# An antibody Fv against the enamine deaminase RidA

The starting design is an antibody Fv whose heavy and light chains sit on a largely helical surface of RidA, an enamine deaminase from Gammaproteobacteria. Every structure and binding outcome described here comes from computational prediction, and none has been measured.

Target sequence: MKKQKIYSGAPWEKTVSYCRAIRVGDHIFVSGTTSINESGEIIGIGDVYQQAKFIFNKIENVLHELDSSLEDIVRTRTFITDMNNFEGFSKAHGECFSGIDPAATCVEVSGFVDKNLLIEIEVDAIIM

Starting design: VH: QVQLQQSGPDVVRPGVSVKISCKGSGYDFTFKAMHWVKQSHAKSLEWIGVIDNYNANAKYNQKFKGKAAITVDKSSSTAYLELARLTSEDSAIYYCASSKFETEPDYWGQGTSVTVSS VL: DIVLTQSPATLSVTPGDSVSLSCRASQTIKKNLHWYQQKSHESPRLLIKYAKFRESGIPSRFSGSGSGTDFTLSINSVETEDFGMYFCQQSNNFPLTFGAGTKLELK

Residues are numbered sequentially along each chain, rather than by an antibody convention. Binder residues are labelled heavy or light, and the others belong to RidA.

In CDR-H1, heavy Thr30 makes a backbone hydrogen bond with Tyr49 and also hydrogen-bonds to Lys91, while heavy Phe31 rests against Tyr49 and Glu95. In CDR-H2, heavy Asp52 forms a hydrogen bond with Gln50 and a salt bridge with Lys53, and heavy Tyr54 lies against Tyr49. From CDR-H3, heavy Lys100 hydrogen-bonds to the backbone of Cys96, and heavy Phe101 touches Phe56, Asn57, Glu60 and Leu70.

Light Lys31 and light Lys52 form salt bridges with Asp67, in a target loop. Light Tyr50 meets His64, and light Phe53 covers His64, Asp67 and Ser68.

Each variant is built on, and compared with, the best design so far, called the incumbent.

## CDR-H3 and the surrounding aromatic contacts

With heavy F101L, the modelled interaction gets much weaker. The original ring lies against Phe56, Asn57, Glu60 and Leu70, whereas the leucine variant cannot be placed reliably on the target. Leucine is also hydrophobic, so the result suggests that the size and flat shape of the ring matter.

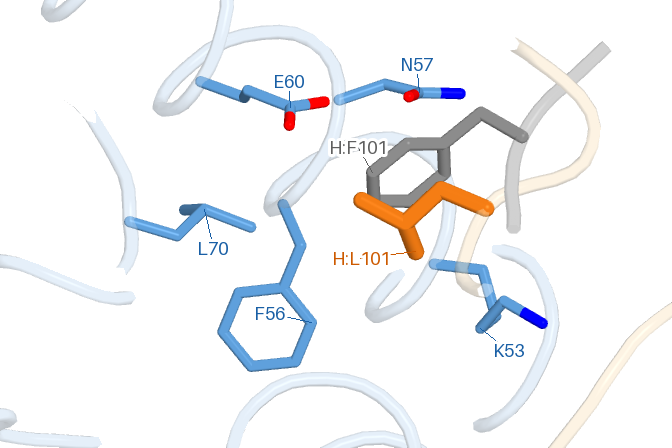
Heavy F101L near target Phe56, Asn57, Glu60 and Leu70, with the old side chain gray, the new one orange and target residues blue. Here and below, any dashes link polar atoms that lie close in one sampled model; some don't hold up in repeat predictions, and the text doesn't count them.

Heavy T30V + heavy Y54F + light Y50R is expected to be a far weaker binder, and its position on RidA is uncertain. Valine removes the hydroxyl of a residue that bonded to Tyr49 and Lys91, and phenylalanine removes one from the ring beside Tyr49. Arginine puts a flexible, charged chain where a ring met His64. Any of these could contribute.

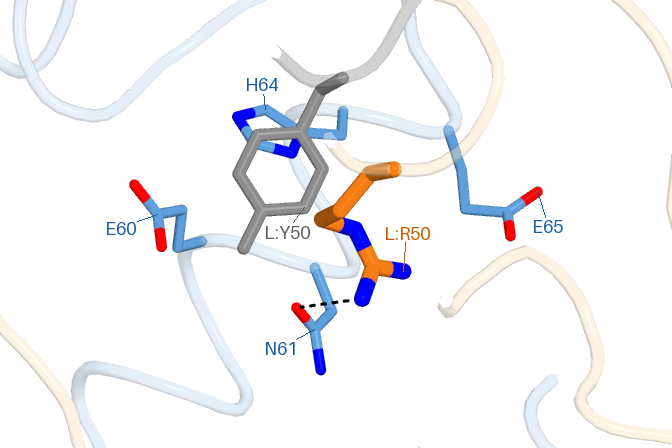
Light Y50R with target Glu60, Asn61, His64 and Glu65.

Light R54L leaves the predicted interaction essentially unchanged. Neither arginine nor leucine at this CDR-L2 position keeps a contact with RidA, which probably explains why losing the charge matters so little. The starting design remains the incumbent.

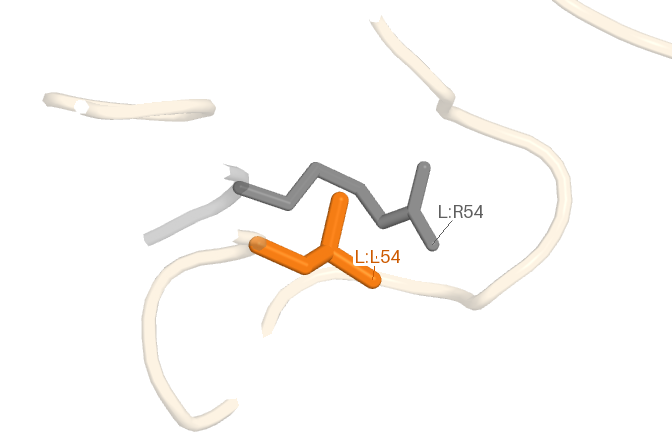
Light R54L, with no target residue close enough to draw.

For heavy F101T, predicted binding falls sharply, and no dependable pose emerges. Threonine is short, branched and partly polar, so it is unlikely to span the surface from Phe56 to Leu70 that phenylalanine covers.

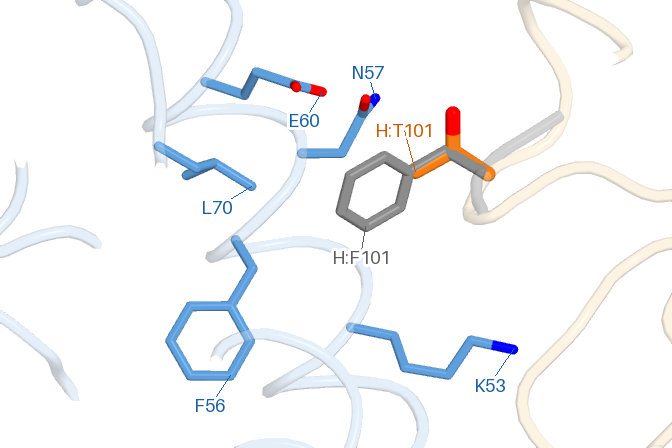
Heavy F101T laid onto the earlier design's pose, near target Phe56, Asn57, Glu60 and Leu70.

The combination heavy F31L + heavy K100R + light K31R makes the modelled interaction much weaker. It replaces the ring against Tyr49 and Glu95, the lysine bonded to the Cys96 backbone and a lysine paired with Asp67. The substitutions look conservative, but leucine lacks a flat face, and arginine presents its charge on a bulkier group. With the pose unresolved, their effects cannot be separated.

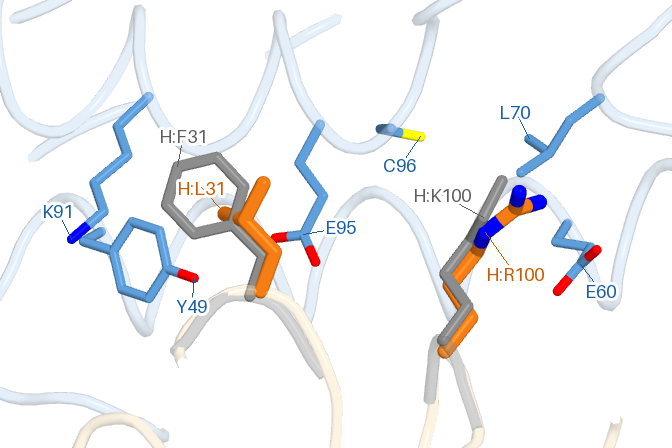
Heavy F31L and heavy K100R laid onto the earlier design's pose, with target Tyr49, Glu60, Leu70, Lys91, Glu95 and Cys96.

## The heavy-chain loops around Lys53

Heavy K32Y + heavy D52E + heavy T103S is expected to be a stronger binder and becomes the incumbent. Heavy Tyr32 grazes Lys53, where the lysine it replaces had no lasting contact. Heavy Glu52 keeps the salt bridge to Lys53 but gives up the hydrogen bond to Gln50, and heavy Ser103 loses the threonine's faint contact with Asn57.

Elsewhere, heavy Phe101 gains Lys53 and loses Leu70, and heavy Thr30 loses its hydrogen bonds. Removing a positive charge near Lys53 may help, although this variant isolates none of its substitutions.

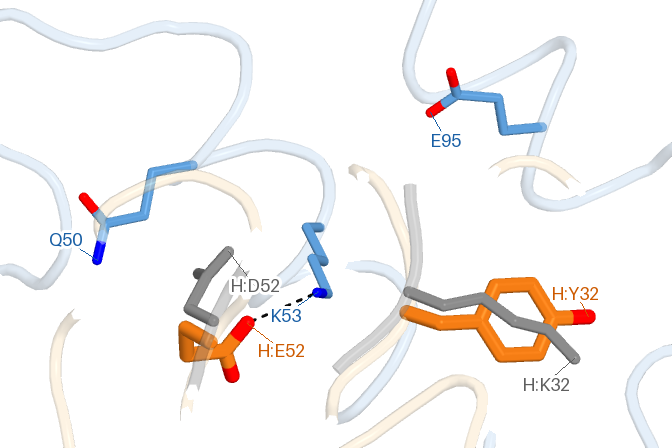
Heavy D52E and heavy K32Y with target Gln50, Lys53 and Glu95.

With heavy F31N + heavy Y54P + heavy F101N, the modelled interaction weakens greatly and the binding mode becomes uncertain. In the incumbent, heavy Phe31 nestles among Lys53, Ala92, Glu95 and Cys96, with a backbone hydrogen bond to Lys53. Heavy Tyr54 hydrogen-bonds to Asp47 and lies against it and Tyr49. Replacing these rings and heavy Phe101 with small residues probably removes much of the buried surface, and proline may also distort CDR-H2.

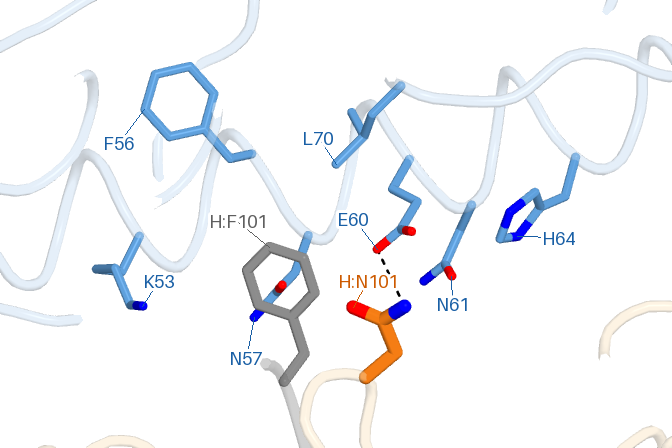
Heavy F101N with target Lys53, Phe56, Asn57, Glu60 and nearby residues.

Heavy F101W gives a weaker predicted binder. Tryptophan keeps the contacts with Lys53, Phe56, Asn57 and Glu60, reaches Cys96 and adds a hydrogen bond to Glu60. However, heavy Phe31 loses touch with Ala92. The larger ring may disturb the neighbouring fit, a reminder that extra contacts at one position need not improve the whole interface.

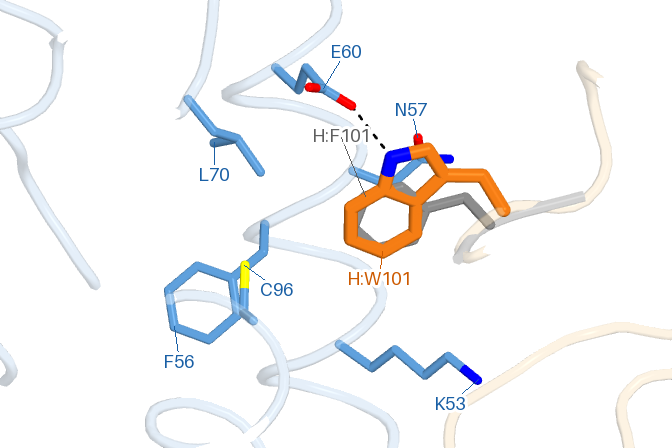
Heavy F101W with target Lys53, Phe56, Asn57, Glu60, Leu70 and Cys96.

Heavy E52D strengthens the modelled interaction, and this variant takes over as incumbent. Both acids form the salt bridge with Lys53, and heavy Phe101 now loses its contact with that lysine, so the contacts offer no clear explanation. The shorter aspartate may hold the charge pair with less flexibility. Because this restores the original residue, the gain over the start belongs to heavy K32Y + heavy T103S, whose individual shares remain unknown.

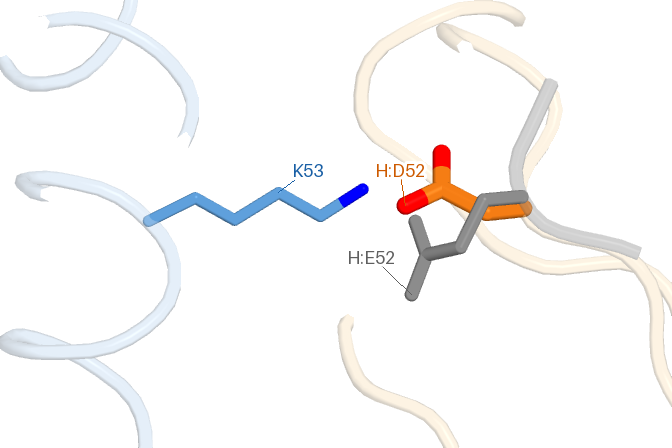
Heavy E52D beside target Lys53.

## CDR-H2 beyond the contact surface

Predicted binding stays about level with heavy N57D. Neither the amide nor the acid engages RidA consistently. The salt bridge between light Lys52 and Asp67 disappears without an evident cost, and the incumbent is retained.

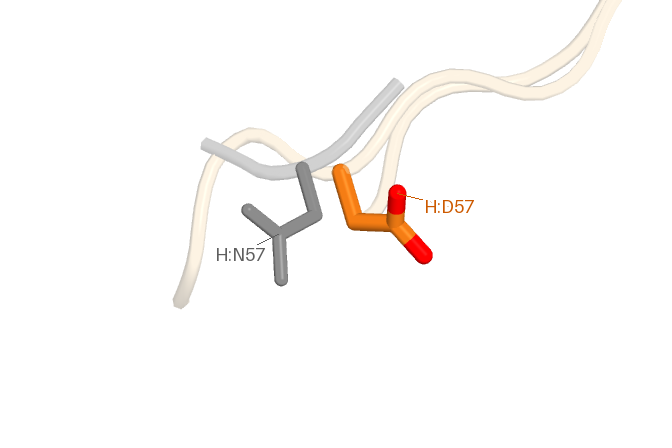
Heavy N57D, with no target residue near enough to show.

Heavy A56G likewise makes little difference to the modelled interaction and is not carried forward. Neither residue holds a contact with the target, so the lost methyl group probably contributes little. Light Lys31 loses a hydrogen bond to the Glu65 backbone, apparently without consequence.

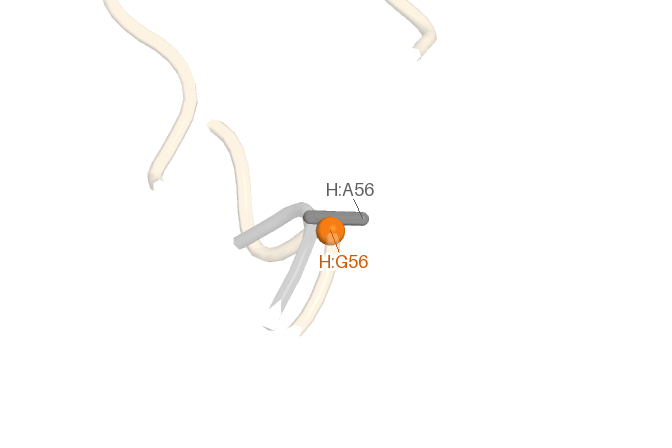
Heavy A56G, with no target residue within drawing range.

## CDR-H3, CDR-H1 and the flanking loops

Heavy F101H is expected to be a far weaker binder. Phenylalanine sits against Phe56, Asn57 and Glu60, but the histidine variant finds no trustworthy placement. Histidine is aromatic, yet smaller and more polar. Taken with leucine, threonine and tryptophan, it suggests that this site prefers a flat, nonpolar ring of phenylalanine's size.

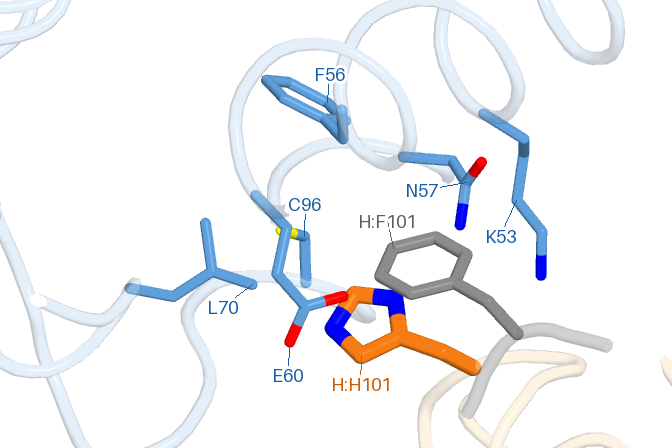
Heavy F101H near target Phe56, Asn57, Glu60 and neighbouring residues.

Under heavy D28Y + heavy T30N + heavy F31K, the predicted interaction gets much weaker and the pose is left in doubt. Heavy Asp28 lies against the like-charged Glu95, so replacing it might relieve repulsion, while heavy Thr30 only brushes the target. Lysine at heavy position 31, however, removes a well-seated ring and brings positive charge toward Lys53. That is a plausible cause, though it is not tested alone.

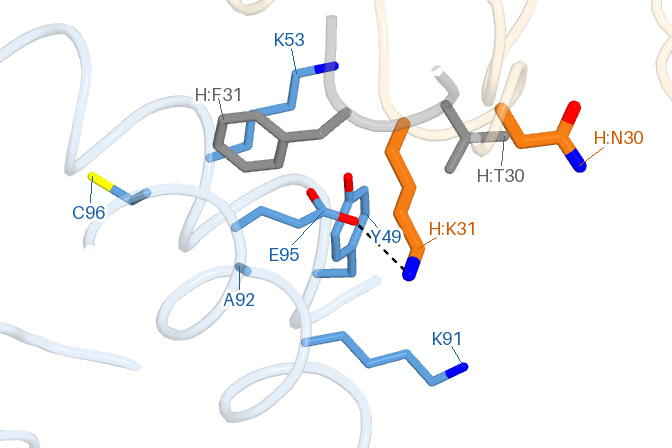
Heavy F31K and heavy T30N with target Tyr49, Lys53, Lys91, Ala92, Glu95 and Cys96.

With heavy D106T, the modelled interaction gets stronger, giving a new incumbent. Neither residue at this CDR-H3 position makes a persistent contact with RidA, so direct contacts do not explain the gain. Threonine might alter the loop's shape, or removing the negative charge might ease the approach to an acid-rich surface.

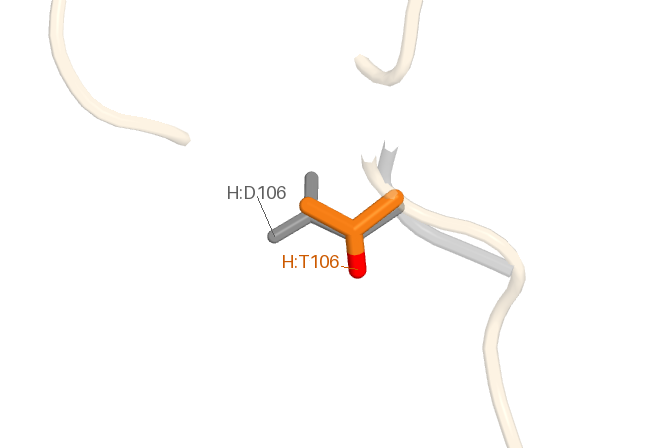
Heavy D106T, with no target residue close enough to appear.

Heavy Y32I + light Y50L + light F53Y lowers predicted binding steeply. Aliphatic side chains replace the ring that skims Lys53 and the ring against His64, and a hydroxyl is added to the ring now resting on Ser68. The model cannot settle on a pose, and the loss cannot be assigned to either chain.

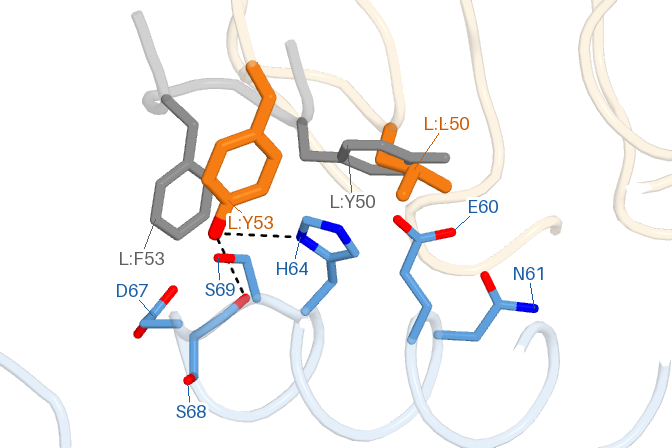
Light F53Y and light Y50L near target His64, Asp67, Ser68 and adjacent residues.

Heavy T30A + heavy F31M + heavy Y54E is expected to bind much more weakly, with no reliable binding mode. Alanine trims a marginal contact, and flexible methionine replaces the ring among Lys53, Ala92, Glu95 and Cys96. Glutamate removes the ring against Tyr49 and could repel Asp47, formerly a hydrogen-bond partner. Lost aromatic surface and charge repulsion may both contribute.

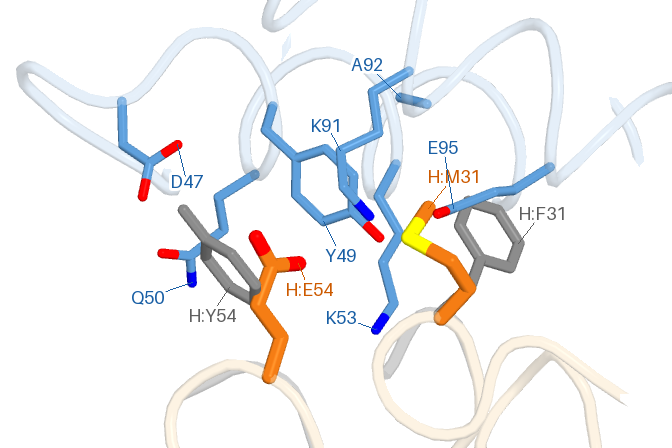
Heavy F31M and heavy Y54E laid onto the earlier design's pose, near target Asp47, Tyr49, Lys53, Ala92 and Glu95.

## The resulting design

The best design overall carries heavy K32Y + heavy T103S + heavy D106T and the original light chain. It is expected to be a far stronger binder than the start, and its interface is predicted with confidence.

Final design: VH: QVQLQQSGPDVVRPGVSVKISCKGSGYDFTFYAMHWVKQSHAKSLEWIGVIDNYNANAKYNQKFKGKAAITVDKSSSTAYLELARLTSEDSAIYYCASSKFESEPTYWGQGTSVTVSS VL: DIVLTQSPATLSVTPGDSVSLSCRASQTIKKNLHWYQQKSHESPRLLIKYAKFRESGIPSRFSGSGSGTDFTLSINSVETEDFGMYFCQQSNNFPLTFGAGTKLELK

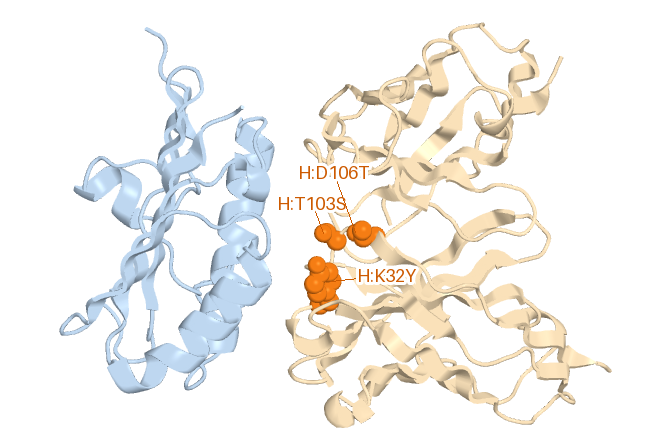
The whole final complex, with RidA pale blue, the binder pale orange and the side chains that differ from the start as orange spheres.

## What RidA wants from a binder

The predictions most clearly favor phenylalanine at heavy position 101, against Phe56, Asn57 and Glu60. Smaller or more polar replacements fare far worse, and the larger tryptophan also falls short. At heavy position 52 they favor an acid paired with Lys53, with aspartate ahead of glutamate.

They also favor keeping the other interface rings: heavy Phe31 among Lys53, Ala92, Glu95 and Cys96, heavy Tyr54 at Asp47 and Tyr49, light Tyr50 at His64 and light Phe53 at Ser68. The final model further uses heavy Lys100 at the Cys96 backbone, and light Lys31 and Lys52 at Asp67. The evidence here is less direct, since these positions are changed only in combinations or, for light Lys52, not at all.

At the margins, the predictions favor heavy Tyr32 and Ser103 as a pair, and threonine over aspartate at heavy position 106. The substitutions tried at light position 54 and heavy positions 56 and 57 offer no advantage. Above all, the models argue against trading interface rings for aliphatic, small polar or charged side chains.